Student: The target is Secreted protein.

Target sequence: MVTDQPVAVLPPAADGGRRVRIGGRYVGIAYGLLDVAAFVQEAGLQDWDEMDVVQSSLIDWQGGGPEAWGT

Starting binder: SRERRRREREMRRLFRRFLRAFDRAARAGGVDPRDVRALERAREEARRRFREYGAPQAVIDYLDARLDAVLAMQ

Predicted complex (target, then binder):
Amino acid sequence: MVTDQPVAVLPPAADGGRRVRIGGRYVGIAYGLLDVAAFVQEAGLQDWDEMDVVQSSLIDWQGGGPEAWGT
Amino acid sequence: SRERRRREREMRRLFRRFLRAFDRAARAGGVDPRDVRALERAREEARRRFREYGAPQAVIDYLDARLDAVLAMQ
Repeated sequence: MVTDQPVAVLPPAADGGRRVRIGGRYVGIAYGLLDVAAFVQEAGLQDWDEMDVVQSSLIDWQGGGPEAWGT
Repeated sequence: SRERRRREREMRRLFRRFLRAFDRAARAGGVDPRDVRALERAREEARRRFREYGAPQAVIDYLDARLDAVLAMQ
């Protein structure tokens, strides 16, 4: 069952990126916490930094937590 | 309050410092074995500081997971 969280960060791909979905829409590929913060800010959640990304309950981290980047 | 905002800014500054240190270690291919004890002490001090600041558990868990990964690169 798909979670109701507005942001999903998919599992790391072989190239080290993680696809990001917001509201069910694919918004891009993140290569680190700052990229996720940028996508979230573009979607309307202002003034986010890396710590906000790590601690937010709005983000569903799939296949690895916020520490898992790349292989 | 003013004190809560100050603690939050200090937490974010400390968090960013560790991010930079982890990135540097990862780019170097790990941590020099001679420095491992110092790094473990820095982790324990960081845990104490983050708990004192009232940091969410997710932040502490992230730091622990990243440090474990960097140490395992050796």

Tutor: All structures and binding outcomes here are predictions from modelled complexes, not measurements.

Student: R12N in the binder: keep or toss?

Tutor: Toss; predicted binding is far worse. R12, on the binder's first helix, forms salt bridges with target D49 and D52 and rests against target M51. Asparagine is short and neutral, so it probably cannot serve that acidic patch, and the variant has no reliable placement on the target.

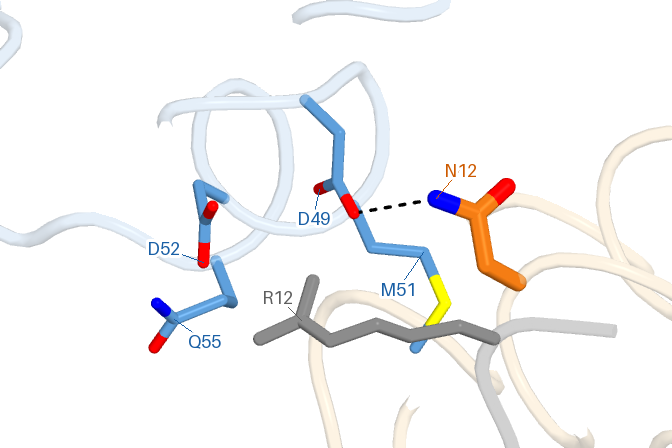
R12N beside target D49, M51, D52 and Q55, with the old side chain gray, the new one orange and target residues blue. These views use one predicted model apiece and draw its polar contacts as dashes; a bond that most other predictions lack is treated as absent in the text.

Student: Are R7Q and M11L together likely to make the binder stickier?

Tutor: Yes, it is predicted to be stickier, and this becomes the baseline. Both sit on helix 1. Position 7 has no lasting target contact either way, while leucine at 11 meets target M51 as methionine does. Binder F15 loses touch with target V54. These contacts don't explain the gain, and neither change can be credited alone.

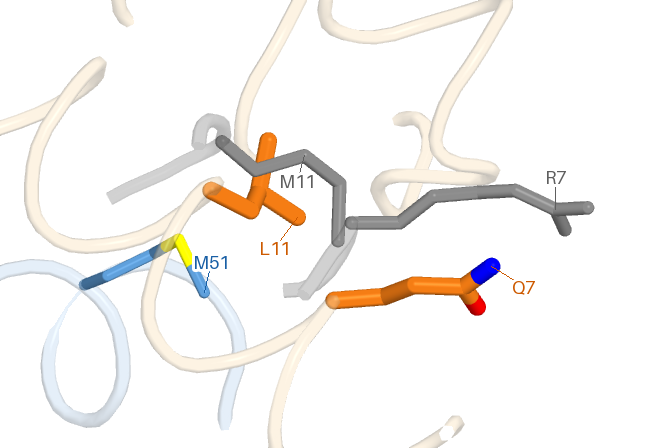
M11L and R7Q, shown with target M51.

Student: If we make R12K, do we lose affinity?

Tutor: Yes, predicted affinity falls sharply. Arginine's bridges to target D49 and D52 give way to an uncertain binding mode. Lysine keeps the positive charge, so arginine's reach and its broad, hydrogen-bonding guanidinium group may matter too.

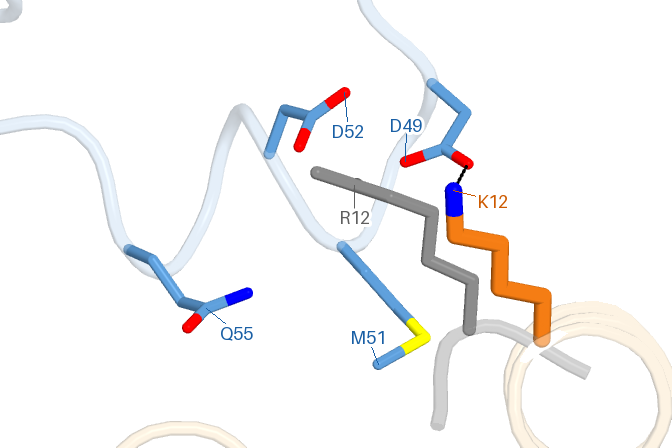
R12K beside target D49, M51, D52 and Q55.

Student: Is the variant with R12H and P56Q expected to keep, gain or lose binding?

Tutor: It is expected to lose binding. Histidine touches target M51 and hydrogen-bonds to D49, but the salt bridges to D49 and D52 are gone. In the binder's loop, glutamine at 56 lies against target Q55 as proline does. The lost charge pairing is a plausible cause, though the changes aren't separated.

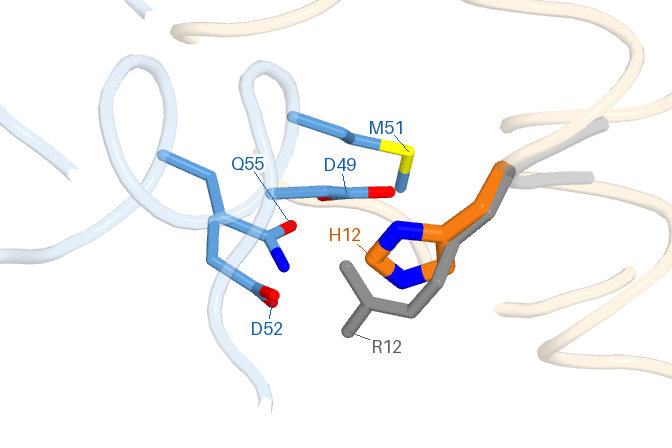
R12H with target D49, M51, D52 and Q55.

Student: What's the verdict on A58F?

Tutor: Neutral. Predicted binding is about the same, so the baseline stays. On helix 3, alanine only grazes target V54 and Q55, whereas phenylalanine presses against both and M51. Binder F15, R16 and L19 pick up contacts, but R16 loses its salt bridge to target D49, and binder P56 leaves target Q55. The gains and losses may cancel.

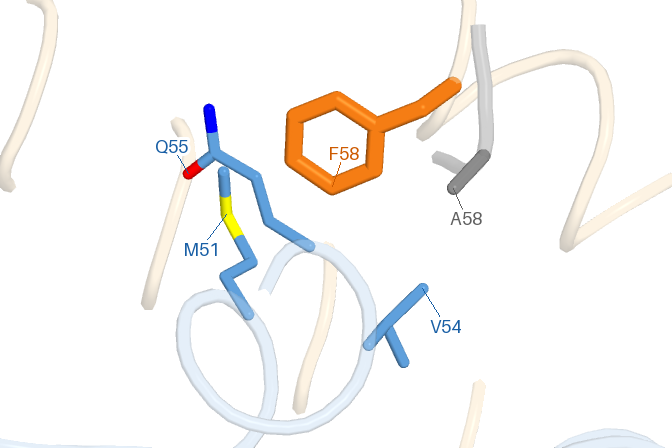
A58F beside target M51, V54 and Q55.

Student: Does R12E reduce the binder's affinity?

Tutor: Yes, it greatly reduces the predicted affinity, and no dependable complex emerges. Glutamate puts a negative charge where arginine pairs with target D49 and D52, probably turning attraction into repulsion.

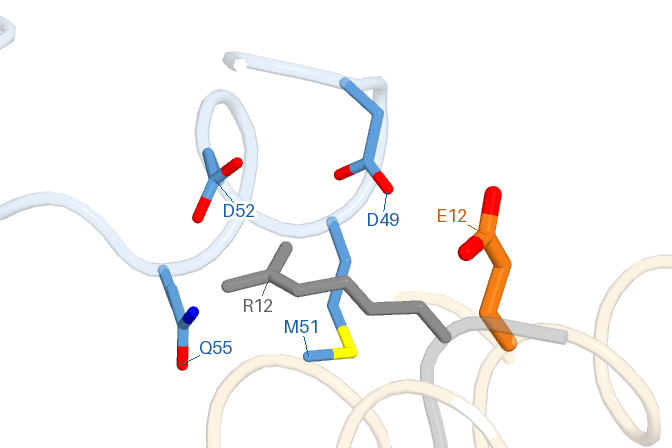
R12E laid onto the earlier design's pose, with target D49, M51, D52 and Q55.

Student: A65Y: keep or toss, binding-wise?

Tutor: Toss; modelled binding worsens. Alanine on helix 3 already sits against target E67, and the much larger tyrosine finds no additional partner. The contacts don't reveal why it does worse.

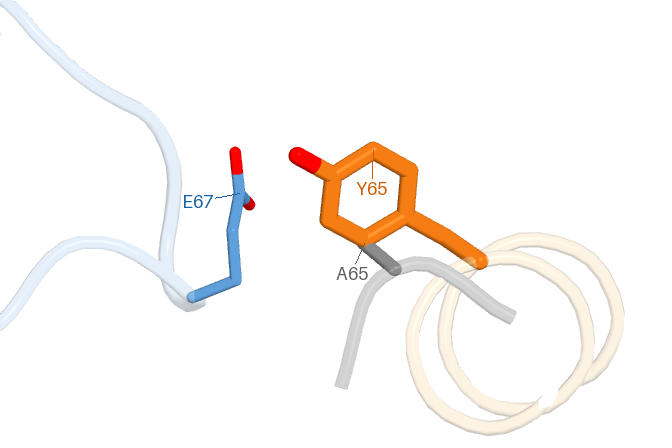
A65Y next to target E67.

Student: Are L11Y and R12N likely to make the binder stickier?

Tutor: No, it is predicted to be far less sticky. In the baseline, L11 touches target M51 and R12 bridges to target D49 and D52; the variant cannot be placed with confidence. R12N is already very damaging alone, so this says little about tyrosine at 11.

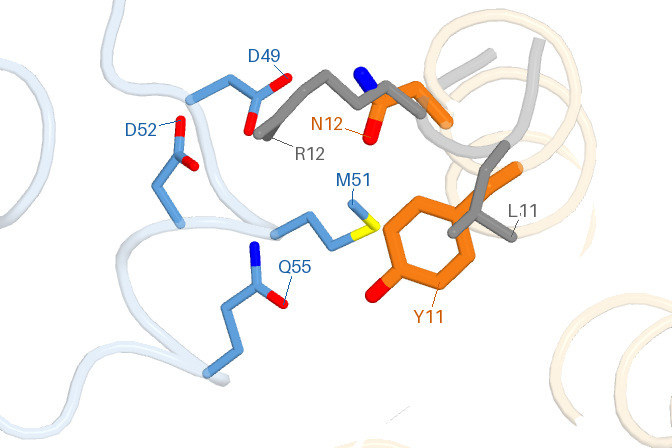
R12N and L11Y laid onto the earlier design's pose, with target D49, M51, D52 and Q55.

Student: If we make R12N, Y62L and R66H, do we lose affinity?

Tutor: Yes, computed affinity drops steeply, and the new contacts are uncertain. Besides R12, this replaces two helix 3 residues: Y62, which nestles against target L33, V54, P66 and E67, and R66, which brushes target E67. Leucine may cover that surface less well than an aromatic ring, but R12N could explain the drop by itself.

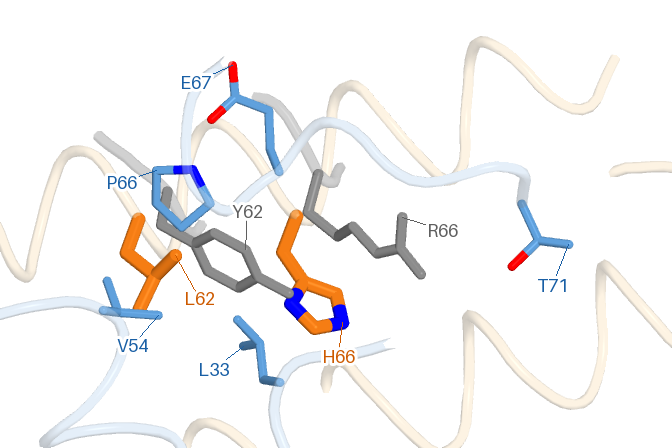
Y62L and R66H laid onto the earlier design's pose, with target L33, V54, P66, E67 and T71.

Student: Should V59Q with R66F keep, gain or lose binding?

Tutor: It is expected to lose a great deal, with no trustworthy bound arrangement even though binder R12 remains. On helix 3, V59 lightly touches target M51, V54 and Q55, and binder R66 skims target E67. Polar glutamine may suit its largely hydrophobic spot poorly, and phenylalanine removes a positive charge near an acid. Either or both could be responsible.

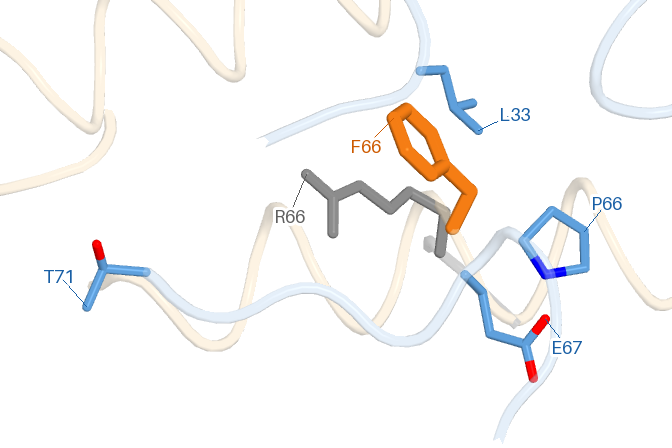
R66F with target L33, P66, E67 and T71.

Student: What's the verdict on Q7R, L11M and R12K?

Tutor: Unfavourable, with much weaker predicted binding and no settled placement. The first two changes restore the starting residues, so this is the original binder with lysine at 12. Losing arginine's fit to target D49 and D52 again seems the likeliest cause.

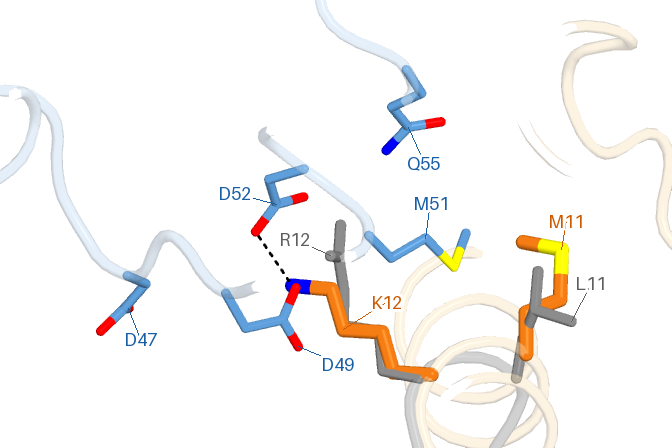
R12K and L11M with target D47, D49, M51, D52 and Q55.

Student: Does L19V reduce the binder's affinity?

Tutor: No, it greatly raises predicted affinity, making this the baseline. Leucine on helix 1 lies against charged target E50, whereas valine meets target L33 and L34. Binder F15 gains target L33 and V54, and binder R16 gains target L34 while giving up its bridge to D49. The shorter side chain may let the helix settle onto the hydrophobic patch.

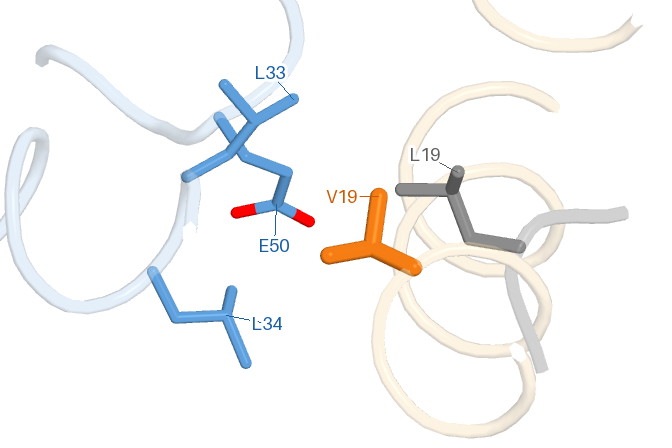
L19V beside target L33, L34 and E50.

Student: R12K on this baseline: keep or toss?

Tutor: Toss; predicted binding is far worse. Here lysine keeps the salt bridges to target D49 and D52 and the contact with M51. However, binder R16 and V19 lose target L34, and binder A58 loses target Q55. Perhaps the shorter lysine reaches the acids only at the expense of packing elsewhere.

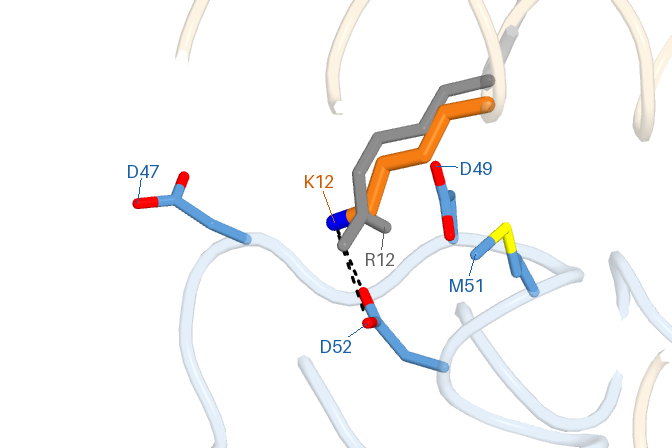
R12K with target D47, D49, M51 and D52.

Student: Are V59M, R66K and A69Q likely to make the binder stickier?

Tutor: No, it is predicted to be much less sticky. Along helix 3, methionine extends from target M51 to V54 and Q55, and glutamine adds a hydrogen bond to target E67's backbone. But lysine only grazes E67, where arginine rests on target E67 and W69, and helix 1 loses contacts with target L33, L34 and E50. Those losses may outweigh the gains, though no single change can be blamed.

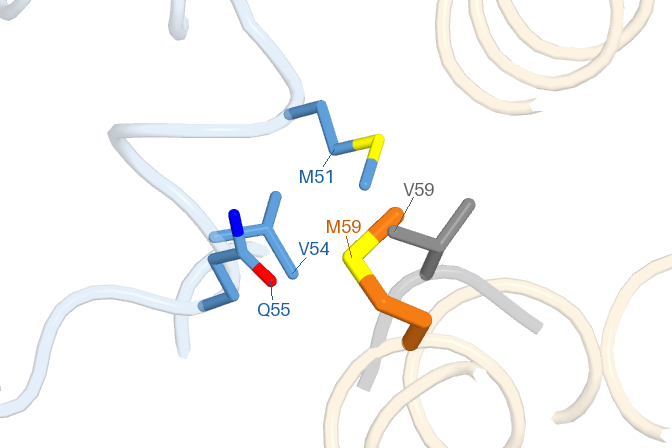
V59M beside target M51, V54 and Q55.

Student: If we make L11M, R20L and V59I, do we lose affinity?

Tutor: No, we gain predicted affinity, and all three enter the baseline. Position 11 scarcely meets target M51 either way. Leucine at 20 keeps arginine's contact with target L34 but offers a hydrophobic partner, and isoleucine at 59 reaches target V54 as well as M51. Either could help, although binder R16 and V19 lose target L34 and binder A58 loses target Q55. The same losses accompany R12K, so they cannot fully explain that result.

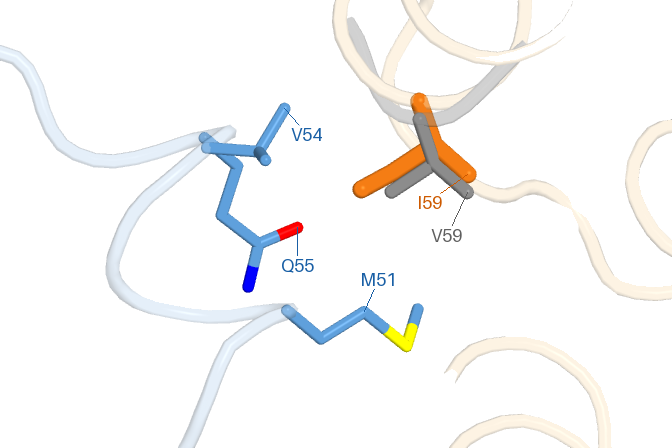
V59I beside target M51, V54 and Q55.

Student: Is R12Y expected to keep, gain or lose binding?

Tutor: It is expected to lose binding heavily, with no convincing complex. Bulky, neutral tyrosine cannot reproduce arginine's salt bridges to target D49 and D52, which probably contributes.

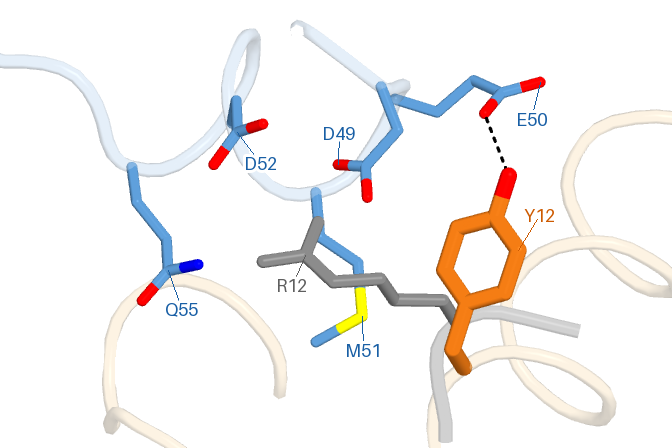
R12Y with target D49, E50, M51, D52 and Q55.

Student: Which design is best overall?

Tutor: The one carrying R7Q, L19V, R20L and V59I, with methionine restored at 11. It is predicted to bind far better than the start, with a confidently modelled interface.

Final binder: SRERRRQEREMRRLFRRFVLAFDRAARAGGVDPRDVRALERAREEARRRFREYGAPQAIIDYLDARLDAVLAMQ

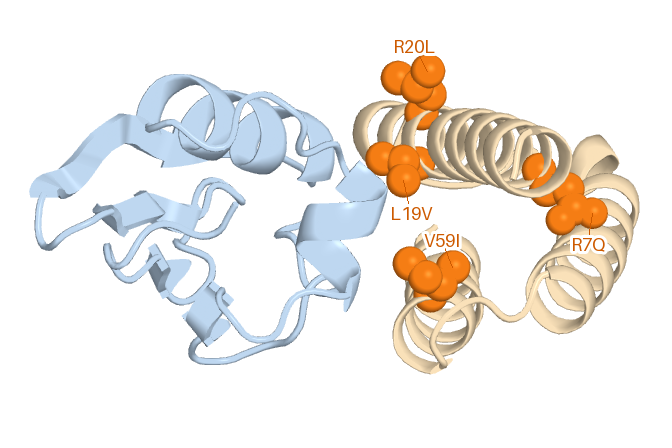
The final complex, with the target pale blue, the binder pale orange and side chains that differ from the start as orange spheres.

Student: What does this target want from a binder?

Tutor: Above all, the predictions favor arginine at binder position 12, facing target D49 and D52; every variant replacing it fares worse, even with lysine. They also favor hydrophobic cover for target L33, L34, M51 and V54, supplied by the binder's aromatic F15, F50 and Y62 and aliphatic V19, L20 and I59. Of these, only valine at 19 has its benefit isolated. Binder R16 pairs with target E50, and binder R66 lies against target E67 and W69. The predictions argue against tyrosine at 65 and, less certainly, glutamine or methionine at 59 and replacing R66. Added bulk or extra contact alone does not ensure better predicted binding.